The target is adenylyl-sulfate kinase from Planctomycetota.

Target sequence: MDAAFTIWFTGLSGSGKSTIGHAVARTLRARGFKVEVLDSGRIRQQLNRNLGFTREEIETNLLRLGYECRLLNRNGIVAVVTAVSPYRDARDKVRAEVGAFIEVYCRCPMEVVMKRGAAELFEKAQRGEIAHVAGINAPYEEPLKPEVLLNTDQLDVENAAEQVTATLELLGRIPRVESAEYTAKEEEMIKRRLQDLGYL

Starting minibinder sequence: MTLDEILAMSGEELVRYYGRQDGIDPDVVDRWLADPDNARKARSIAFDIQTRFKRVLSPDDLMEGIRYFFGQLAEAARRAEAAQ

Predicted starting complex, target first:
Amino acid sequence: MDAAFTIWFTGLSGSGKSTIGHAVARTLRARGFKVEVLDSGRIRQQLNRNLGFTREEIETNLLRLGYECRLLNRNGIVAVVTAVSPYRDARDKVRAEVGAFIEVYCRCPMEVVMKRGAAELFEKAQRGEIAHVAGINAPYEEPLKPEVLLNTDQLDVENAAEQVTATLELLGRIPRVESAEYTAKEEEMIKRRLQDLGYL
Amino acid sequence: MTLDEILAMSGEELVRYYGRQDGIDPDVVDRWLADPDNARKARSIAFDIQTRFKRVLSPDDLMEGIRYFFGQLAEAARRAEAAQ
């Protein structure tokens, strides 16, 4: 039974987490992996937007999601999570719970996320209609040591997804494929980041 | 209880069941479930079980997950009562 793992996308609403997460999931499925995408934003929209907004409620919900990822991983399923997950200490607790955790930071300036269609959410937060919206009326604590850092205002979806899969290959989580899509220079930059994190 | 019997239960029934298994006063759980937001939490987890986890988890891991999630909700009911 091959070891499965969790790819956890964090970043502001509108930063590209869901789009890139689904692109990564498509690539992994095409390579024969079983993948489940856990998109917390869509889950909250479907089930009631008032669920779990305080810092403690967010932490509890993220730990529950991490436990879901553990069960999926134990069953040979790669978990892809797309969640704002704004608090660093909560992400660290989830990482410890999951074990095989690849943190992907989708970094995107507020100005750009507004142009990408998050304006209604942020306007509602400014009017007080929604509380605890990271970047508006609650903090967003960026990852200090993500396995992957994506400047999503500067990358298209396919190149962003490629950086994720290249990192997975170099971590040994998935088999390497002969691919002309990333260069020796790109590979060396990813290796250096992973070495700085203590992996290599 | 068999997994089939567990899967036939509503989210609310599962919180009550696992609350009793953990020694939590049934009246505490019933008061907690009377809040519509809490009942929705229980139904949300049951929905995820029926639409995703039942499809992809082994029976043993599914049972473990059900016990974990509904045990956590029953414990939340105990904590909410104690905070009053």

All structures and changes in binding described here are predicted by a computational model, not observed in experiments.

## Step 1: Two serines

Binder L57, in the loop between helices 4 and 5, rests against target L71, L72 and N75. Binder R40, in helix 4, only grazes target L47. What does R40→S/L57→S do?

Result: Computed binding goes down sharply, and the model cannot place the binder reliably. Serine is probably too small and polar to cover the two target leucines, though the edit at 40 may contribute.

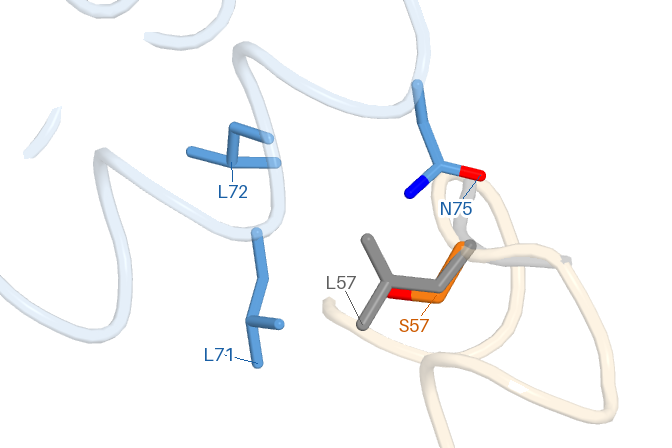
L57→S overlaid on the earlier pose, with the old side chain in gray, the new one in orange and target L71, L72 and N75 in blue. Here and below, any dashes link polar atoms that lie close in one sampled model; some don't hold up in repeat predictions, and the text doesn't count them.

## Step 2: A charge in the loop

Binder G65, in helix 5, lightly brushes target Y67 and L71, next to the patch that binder L57 covers. How does L57→D/G65→I fare?

Result: The variant underperforms badly in silico, with no dependable docking position. Burying aspartate against leucines would strip water from a charge without offering it a partner, a plausible cost whatever the isoleucine does.

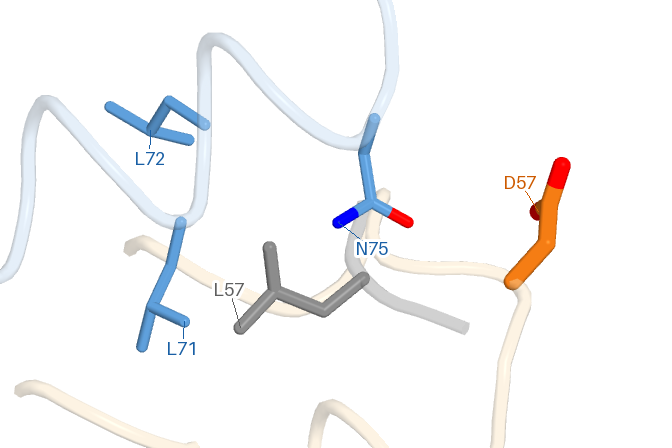
L57→D overlaid on the earlier pose, beside target L71, L72 and N75.

## Step 3: Tryptophan and asparagine

Binder I45, in helix 4, just reaches target R64. What if I45→W/L57→N enlarges it while putting a neutral amide opposite target L71, L72 and N75?

Result: The design is far less likely to bind, by the model, and its placement is uncertain. Each polar replacement for L57 has come with a second edit, but the pattern suggests that this patch needs a nonpolar partner.

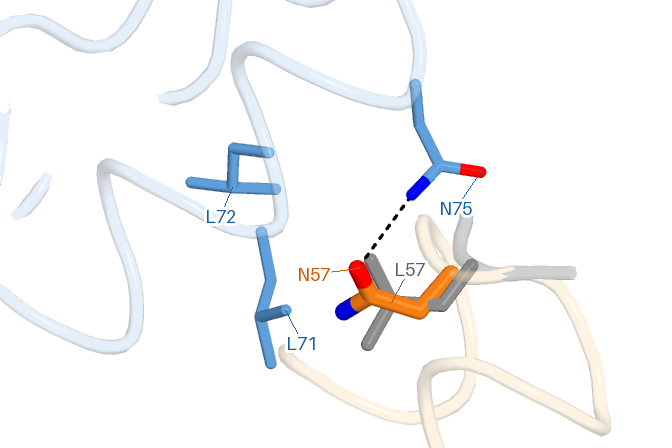
L57→N with target L71, L72 and N75.

## Step 4: Branched side chains

Binder V56, at the end of helix 4, sits against target I77, and binder Y68, in helix 5, leans on target Y67. What follows from V56→I/Y68→V?

Result: The modelled interaction gets much weaker. I56 reaches target E36 and L72 as well as I77, and V68 still meets target Y67. Binder R52 gains a salt bridge to target E68 but leaves V37 and L38, while binder R55 loses its bridge to target E36. The larger isoleucine may be displacing its neighbors, although losing the ring at 68 could also matter.

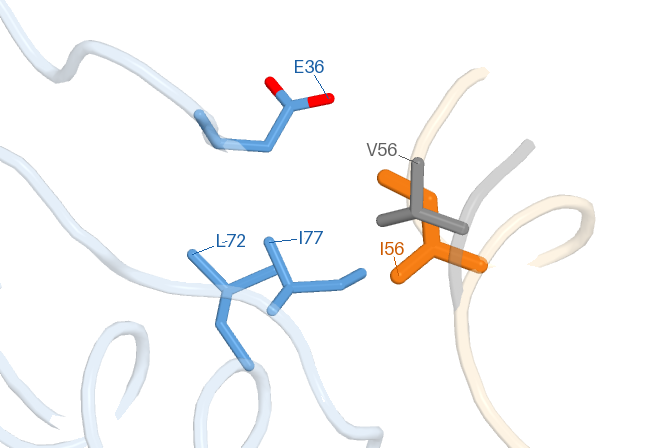
V56→I with target E36, L72 and I77.

## Step 5: A charge reversal and a hydroxyl

Binder F69, in helix 5, lies against target R64, Y67 and E68, while binder R40 skims target L47. What is the effect of R40→E/F69→Y?

Result: The variant comes out behind in the prediction. E40 touches target Q46. Y69 stays against target R64 and hydrogen-bonds to its backbone and to target E68, but gives up the packing with Y67 and E68. The new bonds may not repay that loss, and the charge reversal could share the blame.

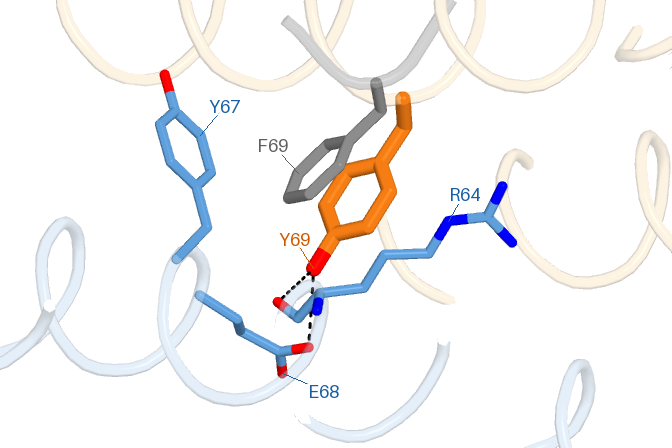
F69→Y with target R64, Y67 and E68.

## Step 6: Alanine and tyrosine

Binder R52, in helix 4, lies along target E36 and L38, forming a salt bridge with E36 and a hydrogen bond to the V37 backbone. What happens with R52→A/F69→Y, which also revisits the ring beside target R64, Y67 and E68?

Result: Computed binding goes down steeply, leaving no trustworthy complex. The drop exceeds that of step 5, which shares Y69, hinting that alanine leaves too little side chain at 52.

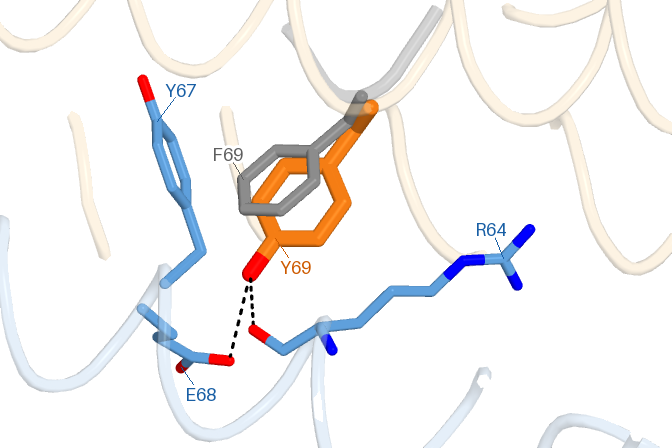
F69→Y beside target R64, Y67 and E68.

## Step 7: Histidine and methionine

The current lead is still the starting design, with I45 at the fringe of target R64 and R52 engaging target E36, V37 and L38. How does I45→H/R52→M compare?

Result: It outperforms the start in silico, and both edits carry forward. H45 settles against target R64, M52 keeps the packing with target E36 and L38, and binder D48 gains a salt bridge to target R44. Arginine's polar bonds appear dispensable when a long side chain still covers that surface, though neither edit can take sole credit.

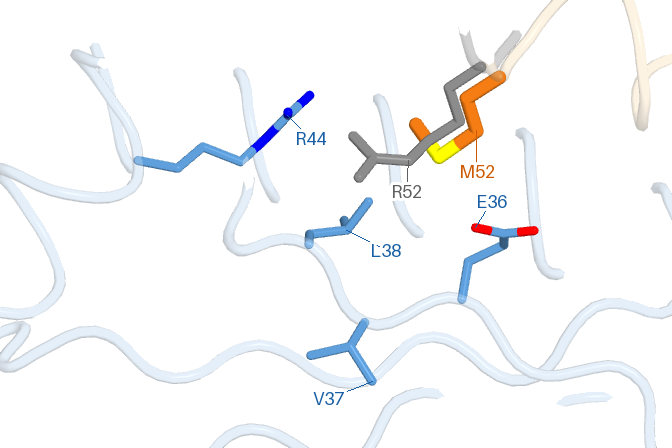
R52→M with target E36, V37, L38 and R44.

## Step 8: Two tyrosines

Along helix 4, binder H45 contacts target R64 and binder R55 forms a salt bridge with target E36. Where does H45→Y/R55→Y leave the design?

Result: The modelled interaction gets weaker. Y45 touches target L47 and R64 and hydrogen-bonds to the latter, but Y55 finds no lasting partner. The binder shifts, its D61 meeting target L71 and its M52 leaving target L38. The lost salt bridge and the shift may outweigh the additions.

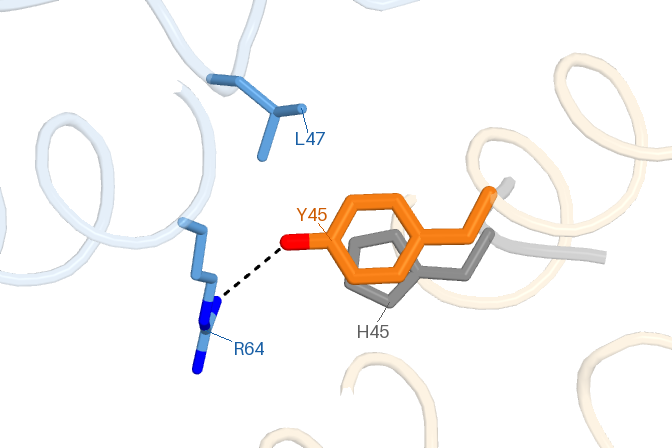
H45→Y with target L47 and R64.

## Step 9: One ring in, one ring out

Binder L57 covers target L71, L72 and N75, and binder F69 adjoins target R64, Y67 and E68. What comes of L57→Y/F69→M?

Result: This pair comes out far behind in the prediction, without a well-defined bound position. Tyrosine may be too bulky or polar for the site leucine occupies, but its effect cannot be separated from methionine's.

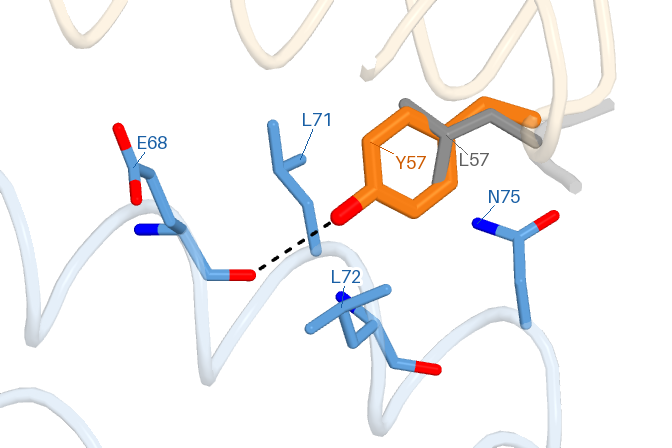
L57→Y with target E68, L71, L72 and N75.

## Step 10: Isoleucine and glutamine

Binder V56 meets target I77, while binder G65 makes only glancing contact with target Y67 and L71. What if both grow, through V56→I/G65→Q?

Result: By the model, the variant is much less likely to bind, and there is no reliable structure to explain why. I56 also features in the large drop at step 4, which makes it a suspect.

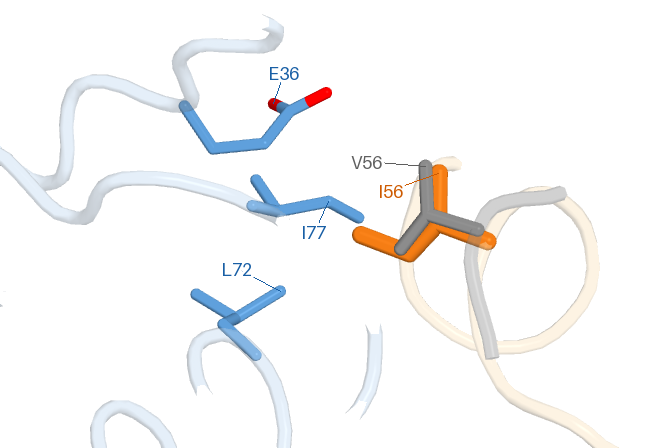
V56→I beside target E36, L72 and I77.

## Step 11: Leucine and a longer acid

In the current lead, R40 has no consistent partner. Binder D48, also in helix 4, pairs with target R44 but sits near the like charge of target E68. What does R40→L/D48→E change?

Result: Computed binding goes up, and both edits join the current lead. L40 makes no stable contact here. E48 bridges to target R64 instead, while remaining near E68. Glutamate's extra reach may allow better charge pairing, though removing an arginine near this arginine-rich surface could help too.

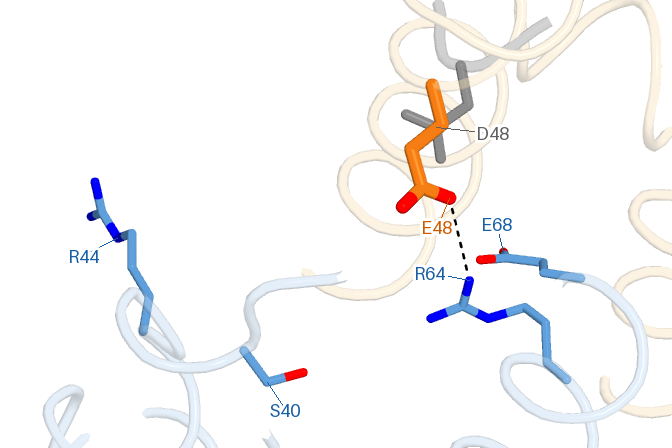
D48→E with target S40, R44, R64 and E68.

## Step 12: Asparagine and phenylalanine

Binder G65 scarcely reaches target Y67 and L71, and binder Y68 rests on that same target tyrosine. How does G65→N/Y68→F play out?

Result: It underperforms the current lead by a wide margin in silico. N65 contacts target L71 and F68 keeps target Y67, but binder H45 loses target R64. An amide pressed against leucine may be costly, although the missing hydroxyl at 68 is not ruled out.

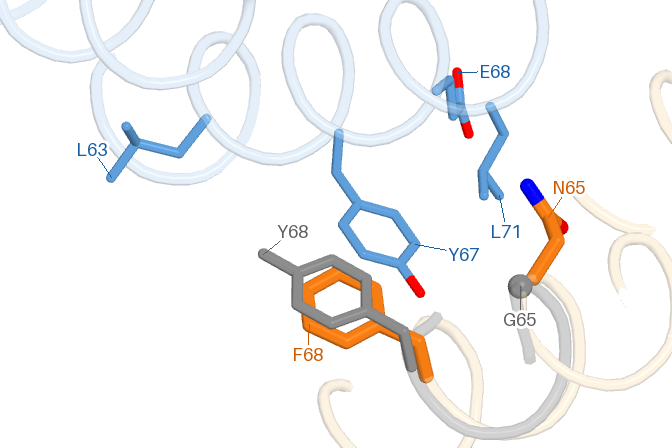
G65→N/Y68→F with target L63, Y67, E68 and L71.

## Step 13: Lysine and isoleucine

Binder M52 spans target E36 and L38, one helical turn from where binder V56 meets target I77. What does the model make of M52→K/V56→I?

Result: The modelled interaction gets far weaker. K52 retains only target E36, and I56 again spreads onto target E36 and L72. Binder D61 picks up target L71, but binder R55 loses its salt bridge to target E36. That loss echoes step 4 and supports the idea that isoleucine crowds this corner.

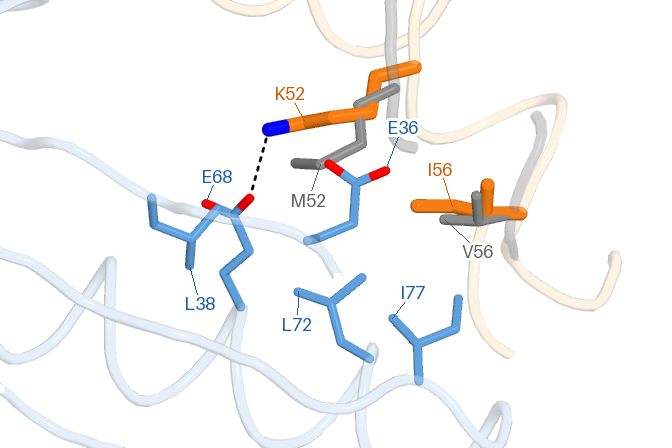
M52→K/V56→I with target E36, L38, E68, L72 and I77.

## Step 14: Two edits along helix 5

Binder Y68 lies against target Y67, whereas binder R79 has no regular contact with the target. Does Y68→M/R79→L make a difference?

Result: Computed binding stays about level, so neither edit is kept. M68 still touches target Y67, suggesting that a flexible nonpolar chain can stand in for the ring.

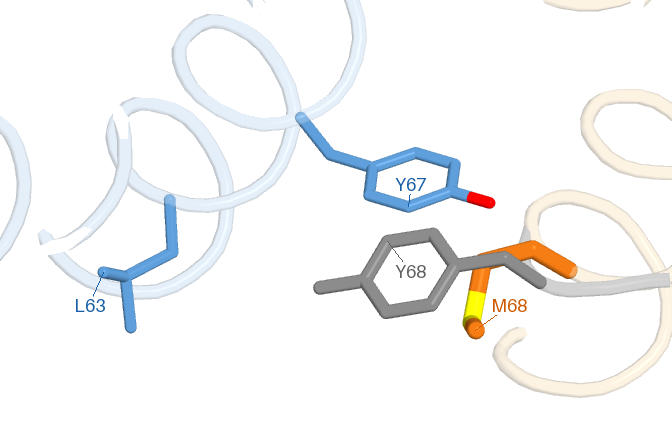
Y68→M with target L63 and Y67.

## Step 15: Moving a tyrosine

Binder G65 sits at the edge of target Y67 and L71, with binder Y68 against the former. What happens when G65→Y/Y68→M moves the ring one turn along the helix?

Result: The design comes out behind in the prediction. Y65 contacts target Y67, E68 and L71 and hydrogen-bonds to E68, while M68 holds target Y67. Binder F69, however, loses target Y67 and E68. Since M68 seems tolerated in step 14, the likelier cause is Y65 competing with F69 for space.

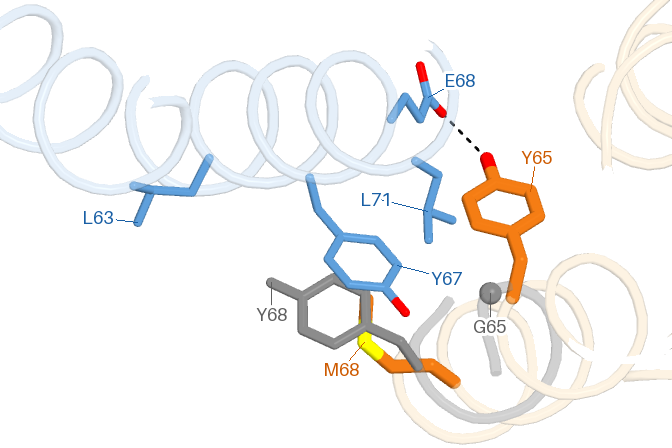
G65→Y/Y68→M with target L63, Y67, E68 and L71.

## Step 16: Moving an acid

Binder F53, in helix 4, nestles against target E68 and L72. Binder E64, in helix 5, hydrogen-bonds to target Y67 and forms a salt bridge with target R74. How does F53→D/E64→A fare?

Result: Computed binding goes down heavily, and no convincing arrangement emerges. Aspartate probably repels target E68 and suits L72 poorly, while alanine cannot make either of the old polar links. Either edit could explain the drop.

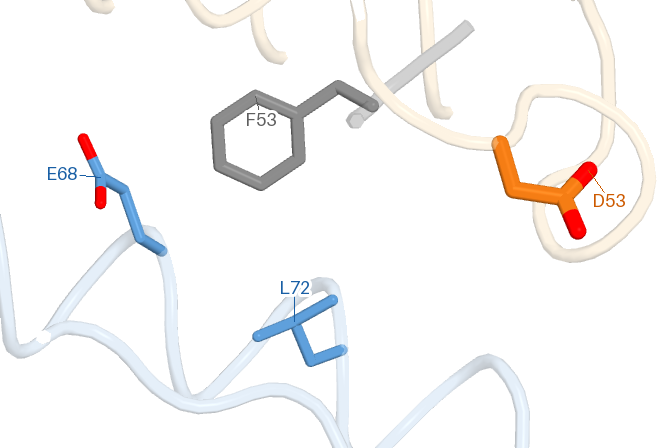
F53→D overlaid on the earlier pose, beside target E68 and L72.

## Step 17: Leucine and isoleucine

With no side chain, binder G65 hardly engages target Y67 and L71, while nearby binder F69 covers target R64, Y67 and E68. What if G65→L/F69→I redistributes that bulk?

Result: The variant comes out ahead in the prediction and becomes the current lead. L65 fits against target Y67 and L71, and I69 keeps only target R64. Binder D61 adds contact with target L71, as does binder Y68 with target R64. Leucine plausibly fills a nonpolar gap while the smaller residue at 69 makes room, but the two are only tested together.

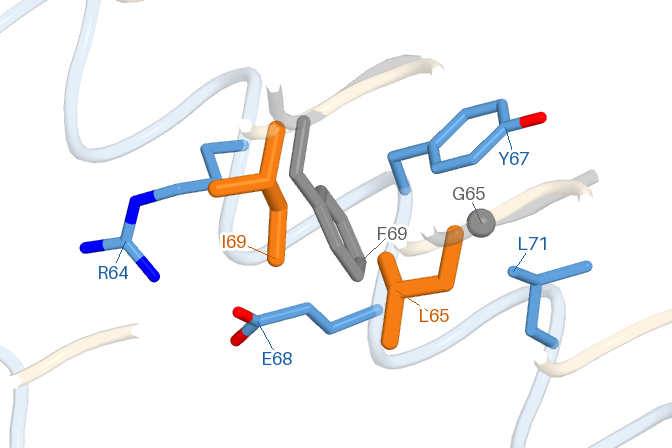
G65→L/F69→I with target R64, Y67, E68 and L71.

## Step 18: Glycine and threonine

In the current lead, L40 now rests on target L47, and loop residue S58 makes a backbone hydrogen bond to target N75. What is the effect of L40→G/S58→T?

Result: The modelled interaction is essentially unchanged, and the current lead stays. G40 only brushes target L47, so that packing seems to matter little. T58 preserves the bond to target N75, as might be expected of a backbone contact.

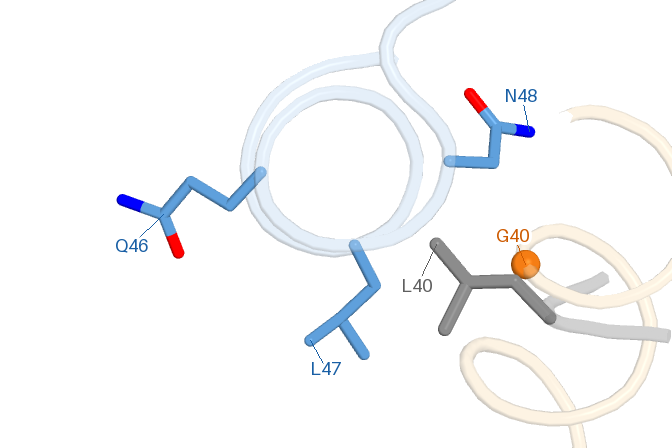
L40→G with target Q46, L47 and N48.

## The final design

The best design is the one from step 17, which carries R40→L/I45→H/D48→E/R52→M/G65→L/F69→I and far outperforms the start in silico.

Final sequence: MTLDEILAMSGEELVRYYGRQDGIDPDVVDRWLADPDNALKARSHAFEIQTMFKRVLSPDDLMELIRYIFGQLAEAARRAEAAQ

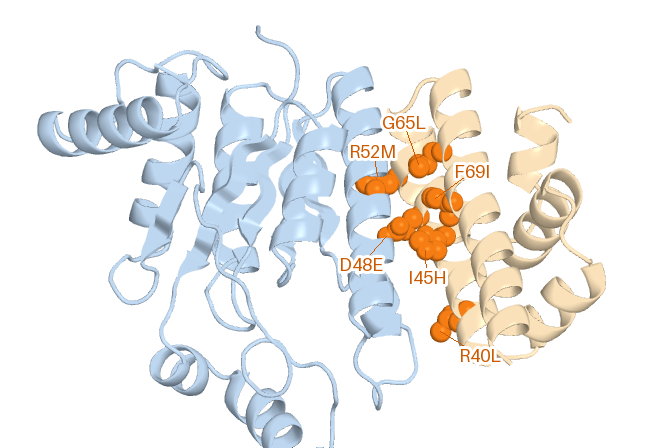
The final complex, with the target in pale blue, the binder in pale orange and side chains that differ from the start as orange spheres.

## What this target wants

The predictions favor a closely fitted nonpolar center built from binder helices 4 and 5 and their connecting loop. Binder F53, V56, L57 and L65 together cover target Y67, L71, L72 and I77. Leucine is preferred at 57, valine at 56, and leucine at 65 when paired with isoleucine at 69. Binder M52 supplies a long, uncharged chain over target L38, while position 68 appears to accept tyrosine or methionine.

Around that center, the model favors polar partners: binder R55 with target E36, binder D61 and E64 with target R74, the backbone of binder S58 with target N75, and binder H45 against target R64. Binder E48 faces several target arginines, pairing with R64 in step 11 and R42 in the final complex. Binder position 40 looks permissive.

Because the edits come in pairs, the cautions are inferences. The predictions disfavor polar or aromatic replacements at binder position 57, isoleucine at 56, alanine or lysine at 52, an acid at 53, amides at 65, and tyrosine at 65 or 69. Extra contacts tend not to raise computed binding when they cost a neighboring residue its salt bridge or its packing.